Interviewer: A lysine on a loop of this phosphoribosyltransferase stands out, surrounded by serine and aspartate side chains from the nanobody's CDR3.

The target sequence is: MKIRNYSWNDFDAAVMASQRPEGKSLYGLPRGGLIFAVALSHKYNLPLIDYPDSHTILIDDIADKGKNIYKARQQFGLLTAVVLVKRHSCRASNILFIEEVKTEDWIVFPWENKEKAQEDYRQYISRK

The starting nanobody is: QVQLVESGGGLVQAGDSLTLSCAASGRSISKLTMGWFRQHPGKEREFVASISWVTGAAYYADSVKGRFTISRDDVKNMVYLQMNSLKPEDTAVYYCAASDSEGFVRYADDIDYWGQGTQVTVSS

Backbone model:
Amino acid sequence: MKIRNYSWNDFDAAVMASQRPEGKSLYGLPRGGLIFAVALSHKYNLPLIDYPDSHTILIDDIADKGKNIYKARQQFGLLTAVVLVKRHSCRASNILFIEEVKTEDWIVFPWENKEKAQEDYRQYISRK
Amino acid sequence: QVQLVESGGGLVQAGDSLTLSCAASGRSISKLTMGWFRQHPGKEREFVASISWVTGAAYYADSVKGRFTISRDDVKNMVYLQMNSLKPEDTAVYYCAASDSEGFVRYADDIDYWGQGTQVTVSS
């Protein structure tokens, strides 16, 4: 298992490659989903909202096991999600993604605190 | 279950252009994300470009952005890499790559199918 650093340049390319979400509003899943949601909101002129409805698209940074998406869907309904990265092993439905990861490599996003992310990675591999 | 064969490599001068081709057989590429990787002497394969089968959008490594263009022709089962403004540091073996993924794949470990490679040498 390796670390994959997701750079700001990678983020810019992902936003450039994105398609307009098919909905009327965006809801970013805190915290990392907020950054992608802001970028999509600006690019496609879609409002960010605090209270999703049936026309809202969920936005997240990564769908690893889908826990945050699942929690949001329990509260707001079976909404489509758009993420930067989807792990192949994630089985949640209706997730659109820019990039897929087929390994268990650890993803570090550019907005993360580098010291905390390295500690989280070391704790994760020690439990293996 | 899919075979990828690259062609179009060769020796060129800095500033020149080349077009690499990748012919796929055994299976249609219409549901494959296609890409190009390259391997410099003594190094691991590195990502060059990828093109999604779902959106047709392309993703490029920073070192080639603006100079290289990936394209696909699903009817002819072909993938292309147009390489412009070539530099000596572009010298490498170039590999056609494919993945079953609907999204981009940027790491060799995520690639399902590889071609044999074609050499590109850029002299200064």

How should I read the substitutions?

Designer: Every structure and outcome here comes from computer prediction, with nothing measured at the bench. Numbering is sequential along each chain, with no antibody scheme, making that lysine target K102.

Interviewer: What does V to F at position 105 in CDR3 do?

Designer: It scores above the start and becomes the working design. Valine only grazes target E100, and phenylalanine has no lasting target contact. Binder D109 gains packing on target T103, while binder F104 loses a backbone hydrogen bond to target E100. These shifts don't clearly explain the gain.

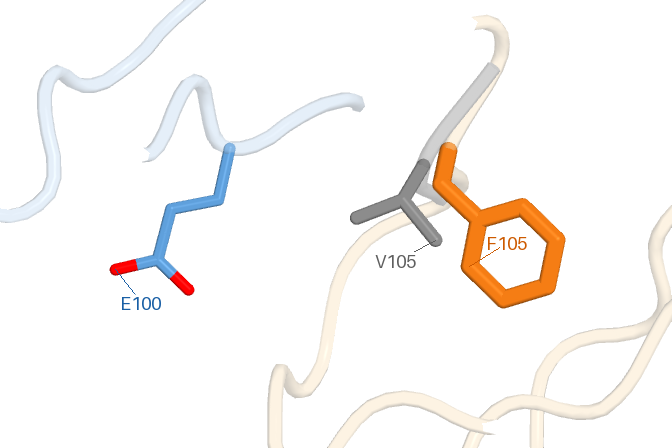
V to F at position 105 near target E100, with the old side chain gray, the new one orange and target residues blue. These views use one predicted model apiece and draw its polar contacts as dashes; the description keeps to bonds found in a majority of the models.

Interviewer: And V to N at position 54 in CDR2?

Designer: The candidate scores about level, so the working design keeps valine. Valine just brushes target Q19 and asparagine finds no steady partner, suggesting a peripheral position.

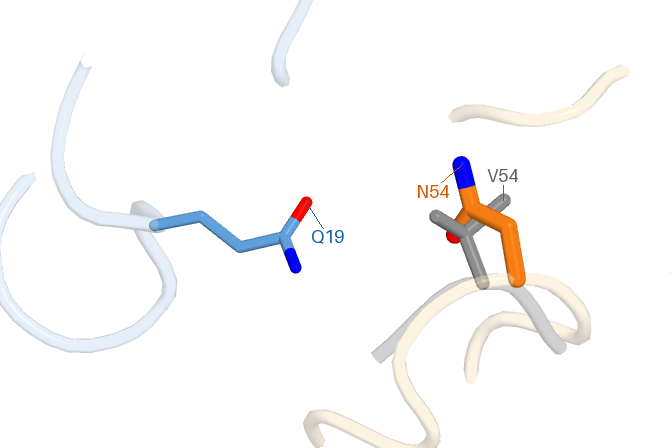
V to N at position 54, with target Q19.

Interviewer: What about Y to T at position 107 in CDR3?

Designer: It underperforms badly in silico. Tyrosine lies against target R4; threonine keeps that contact and adds a hydrogen bond. Perhaps that bond cannot replace an aromatic ring beside arginine's flat, charged group.

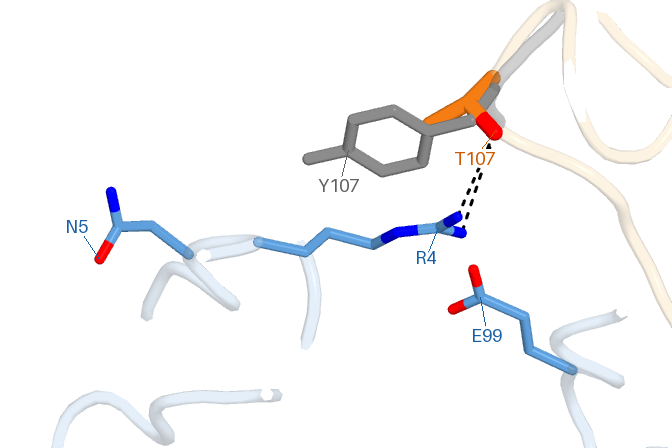
Y to T at position 107, with target R4, N5 and E99.

Interviewer: How does S to Y at position 101, also in CDR3, fare?

Designer: It scores far below the working design. Serine nestles against target E100 and hydrogen-bonds to it. The tyrosine candidate cannot be placed reliably, so crowding is only a guess.

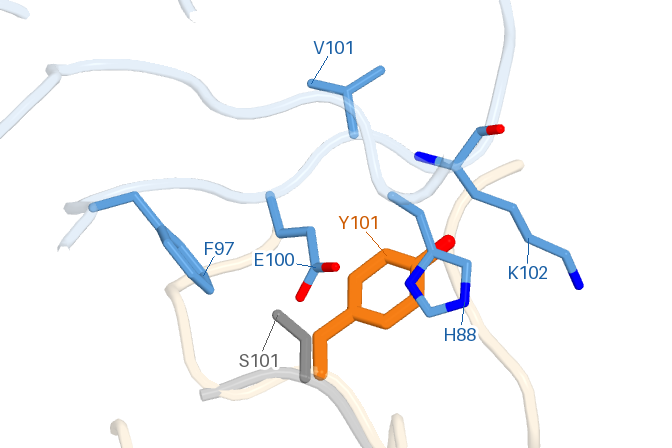
S to Y at position 101, with target F97, E100 and K102.

Interviewer: And Y to I at position 107?

Designer: That is expected to reduce affinity sharply. Isoleucine still touches target R4, so hydrophobic contact alone seems a poor replacement for the ring. Farther away, binder A57 loses contact with target A17.

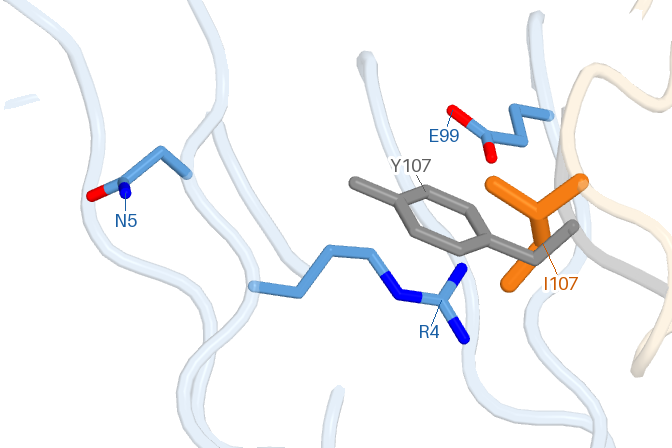
Y to I at position 107, with target R4, N5 and E99.

Interviewer: What happens with S to D at position 101?

Designer: In silico, it underperforms by a wide margin. Aspartate would put a negative charge beside target E100, serine's hydrogen-bond partner. Repulsion is plausible, but there is no dependable model of this complex.

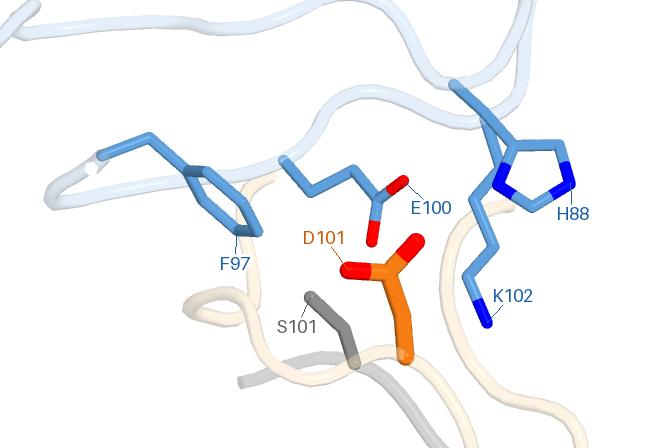
S to D at position 101, overlaid on the earlier design's pose, with target F97, E100 and K102.

Interviewer: How about R to H at position 106 in CDR3?

Designer: This candidate scores below the working design. Arginine forms salt bridges with target D10 and E99. Histidine touches the former and hydrogen-bonds to the latter, but being shorter and mostly neutral, it probably suits this acidic pair less well.

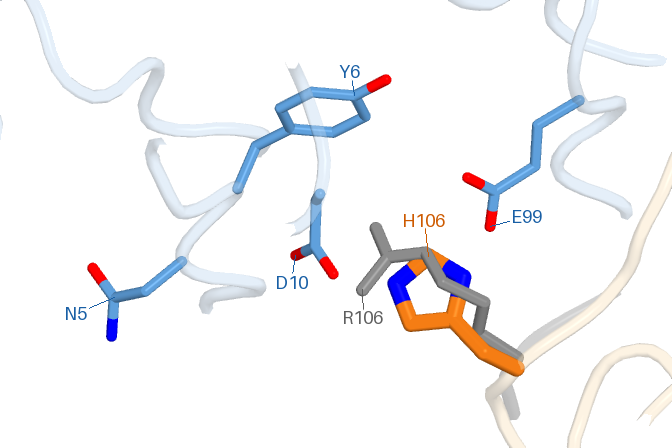
R to H at position 106, with target D10 and E99.

Interviewer: And S to V at position 101?

Designer: It scores far below the working design. Valine rests against target E100 and K102 but lacks serine's hydrogen bond. Binder S99 also loses its bond to that lysine, and a new salt bridge to it from binder D100 apparently doesn't compensate.

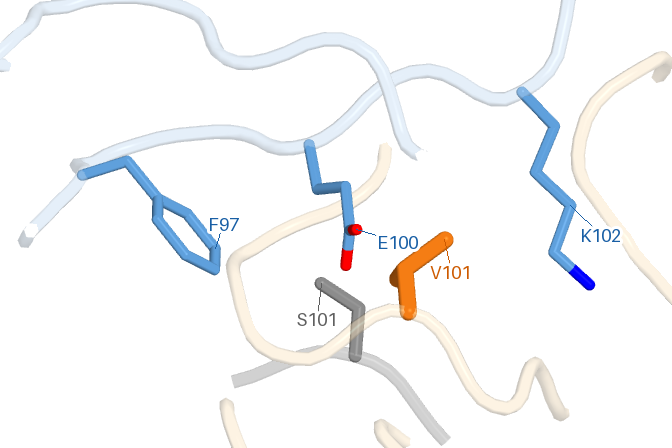
S to V at position 101, with target F97, E100 and K102.

Interviewer: What does G to N at position 103 in CDR3 do?

Designer: The substitution is expected to reduce affinity greatly. Glycine skims target F97, I98 and E99, whereas asparagine presses against F97 and I98 and hydrogen-bonds to the F97 backbone. Those added contacts don't explain the loss; the loop may need glycine's conformational freedom.

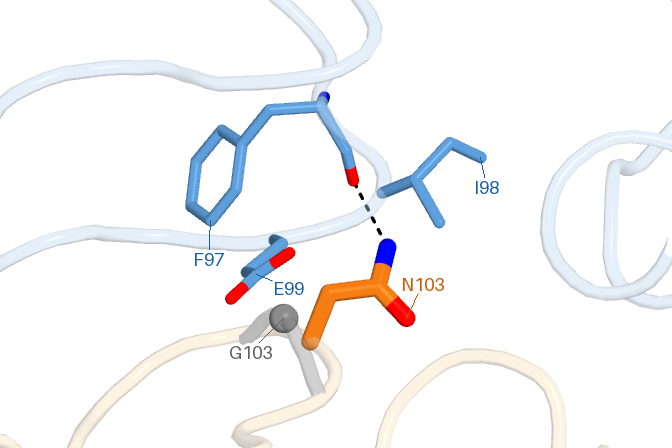
G to N at position 103, with target F97, I98 and E99.

Interviewer: And Y to W at position 59 in CDR2?

Designer: It outperforms the working design in silico and is carried forward alongside F105. Tyrosine hydrogen-bonds to target D10 and touches target A13. Tryptophan gives up that bond but spreads across the target's helical D10, A13 and A14, reaching I98 on a strand. Its larger ring probably covers this mostly nonpolar patch more fully.

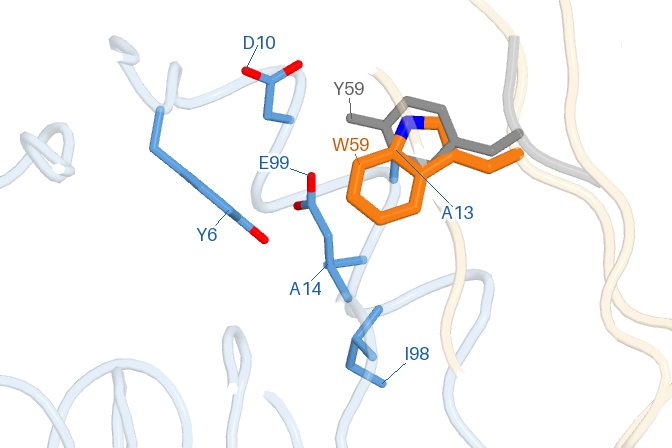
Y to W at position 59, with target D10, A13, A14 and I98.

Interviewer: What about F to N at position 104 in CDR3?

Designer: It scores far below the new working design. Phenylalanine sits against target A17 and I98 and pairs its backbone with the latter's. The asparagine candidate's placement is too uncertain to interpret, though a small polar group seems ill suited to those nonpolar neighbors.

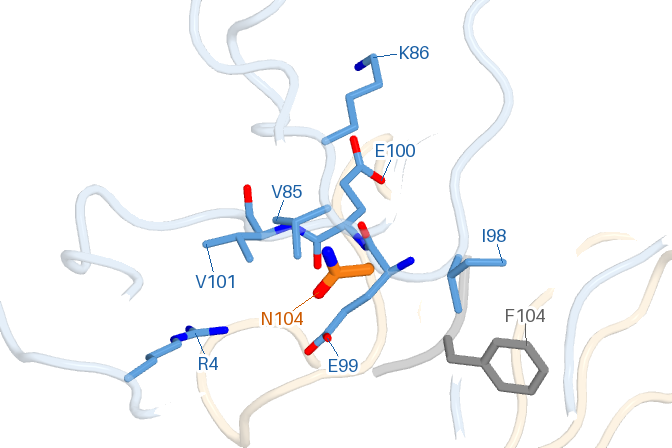
F to N at position 104, overlaid on the earlier design's pose, with target I98, E99 and E100.

Interviewer: How does Y to N at position 107 fare?

Designer: It underperforms in silico, though less severely than threonine or isoleucine in their comparisons. Asparagine also retains contact with target R4, again suggesting that the ring matters. The other two branch near the backbone, which may carry an extra cost.

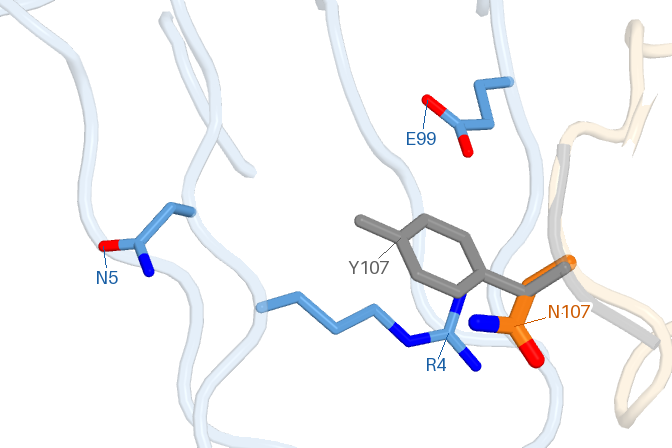
Y to N at position 107, with target R4, N5 and E99.

Interviewer: And D to T at position 110 in CDR3?

Designer: That is expected to reduce affinity steeply. Aspartate makes a salt bridge with target R4 and a hydrogen bond to the backbone of target K102; threonine merely brushes the target's V101 and K102. Binder S99 and D109 also lose their links to target K102 and K2, respectively. Despite lying near acidic target E99, the aspartate seems to organize this polar network.

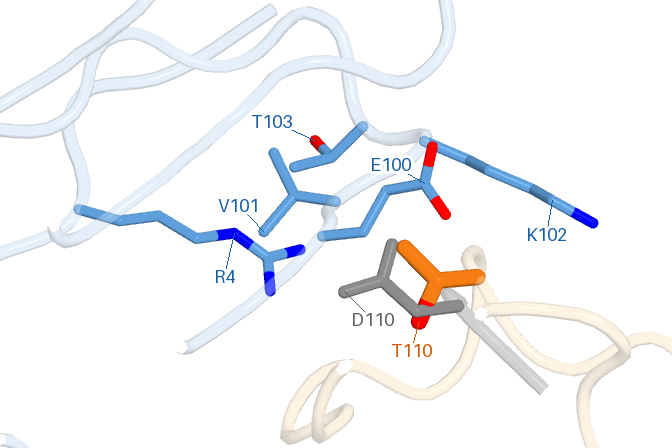
D to T at position 110, with target R4, V101 and K102.

Interviewer: What happens with F to M at position 104?

Designer: Predicted affinity is essentially unchanged, and phenylalanine stays. Methionine keeps the backbone hydrogen bond with target I98 but loses the ring's packing, while binder W59 shifts its contacts. Together with the asparagine result, this suggests that a sizable nonpolar residue suffices.

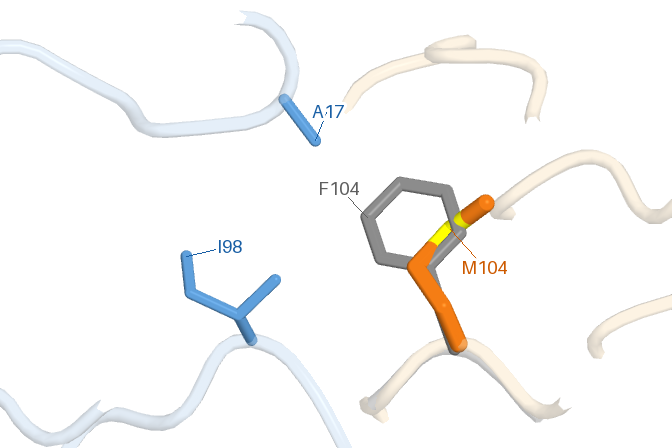
F to M at position 104, with target A17 and I98.

Interviewer: And S to R at position 101?

Designer: The candidate underperforms heavily in silico. Arginine contacts target E100 without serine's hydrogen bond and brings positive charge against target K102, which loses its bond to binder S99. The failures here all suggest a preference for a small, neutral hydrogen-bond donor.

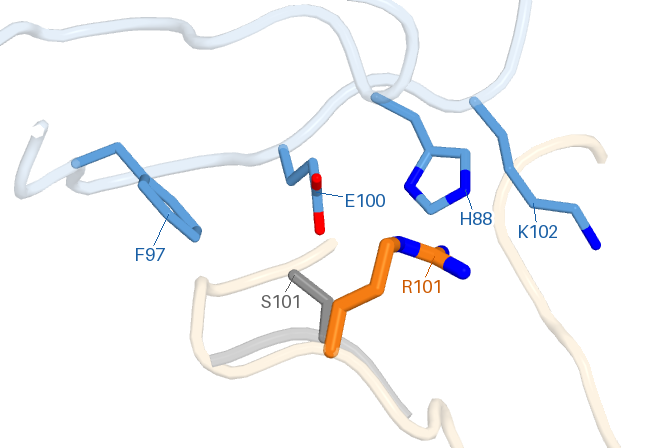
S to R at position 101, with target F97, E100 and K102.

Interviewer: Which design comes out best overall?

Designer: The one combining V to F at position 105 with Y to W at position 59. It scores far above the start, and its interface is predicted with confidence.

Its sequence is: QVQLVESGGGLVQAGDSLTLSCAASGRSISKLTMGWFRQHPGKEREFVASISWVTGAAWYADSVKGRFTISRDDVKNMVYLQMNSLKPEDTAVYYCAASDSEGFFRYADDIDYWGQGTQVTVSS

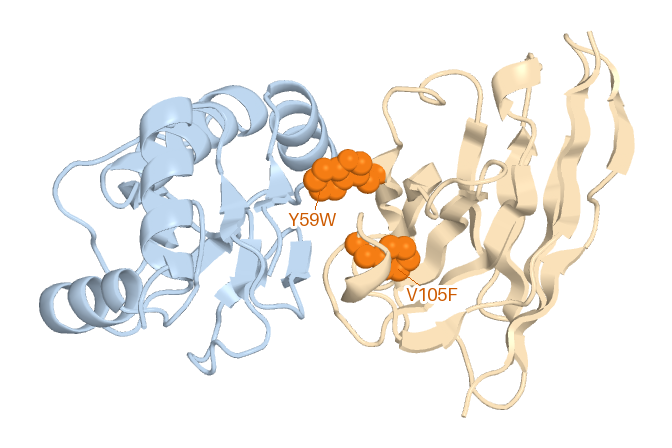
The final complex, with the target pale blue, the binder pale orange and the substituted side chains W59 and F105 as orange spheres.

Interviewer: What does this target want from a binder?

Designer: The predictions favor a broad aromatic side chain at binder position 59, covering the target's helix and I98. They also favor phenylalanine over valine at 105, for unclear reasons. Along the target's strand, the binder does best with glycine at 103, phenylalanine or methionine at 104, and serine at 101 to hydrogen-bond with target E100.

The charged surface calls for arginine at binder position 106, facing target D10 and E99, and for tyrosine at 107 and aspartate at 110, both engaging target R4. The predictions argue against bulk, branching or charge at 101, asparagine at 103 or 104, losing the ring at 107, and neutralizing 106 or 110, even when the replacement makes new contacts.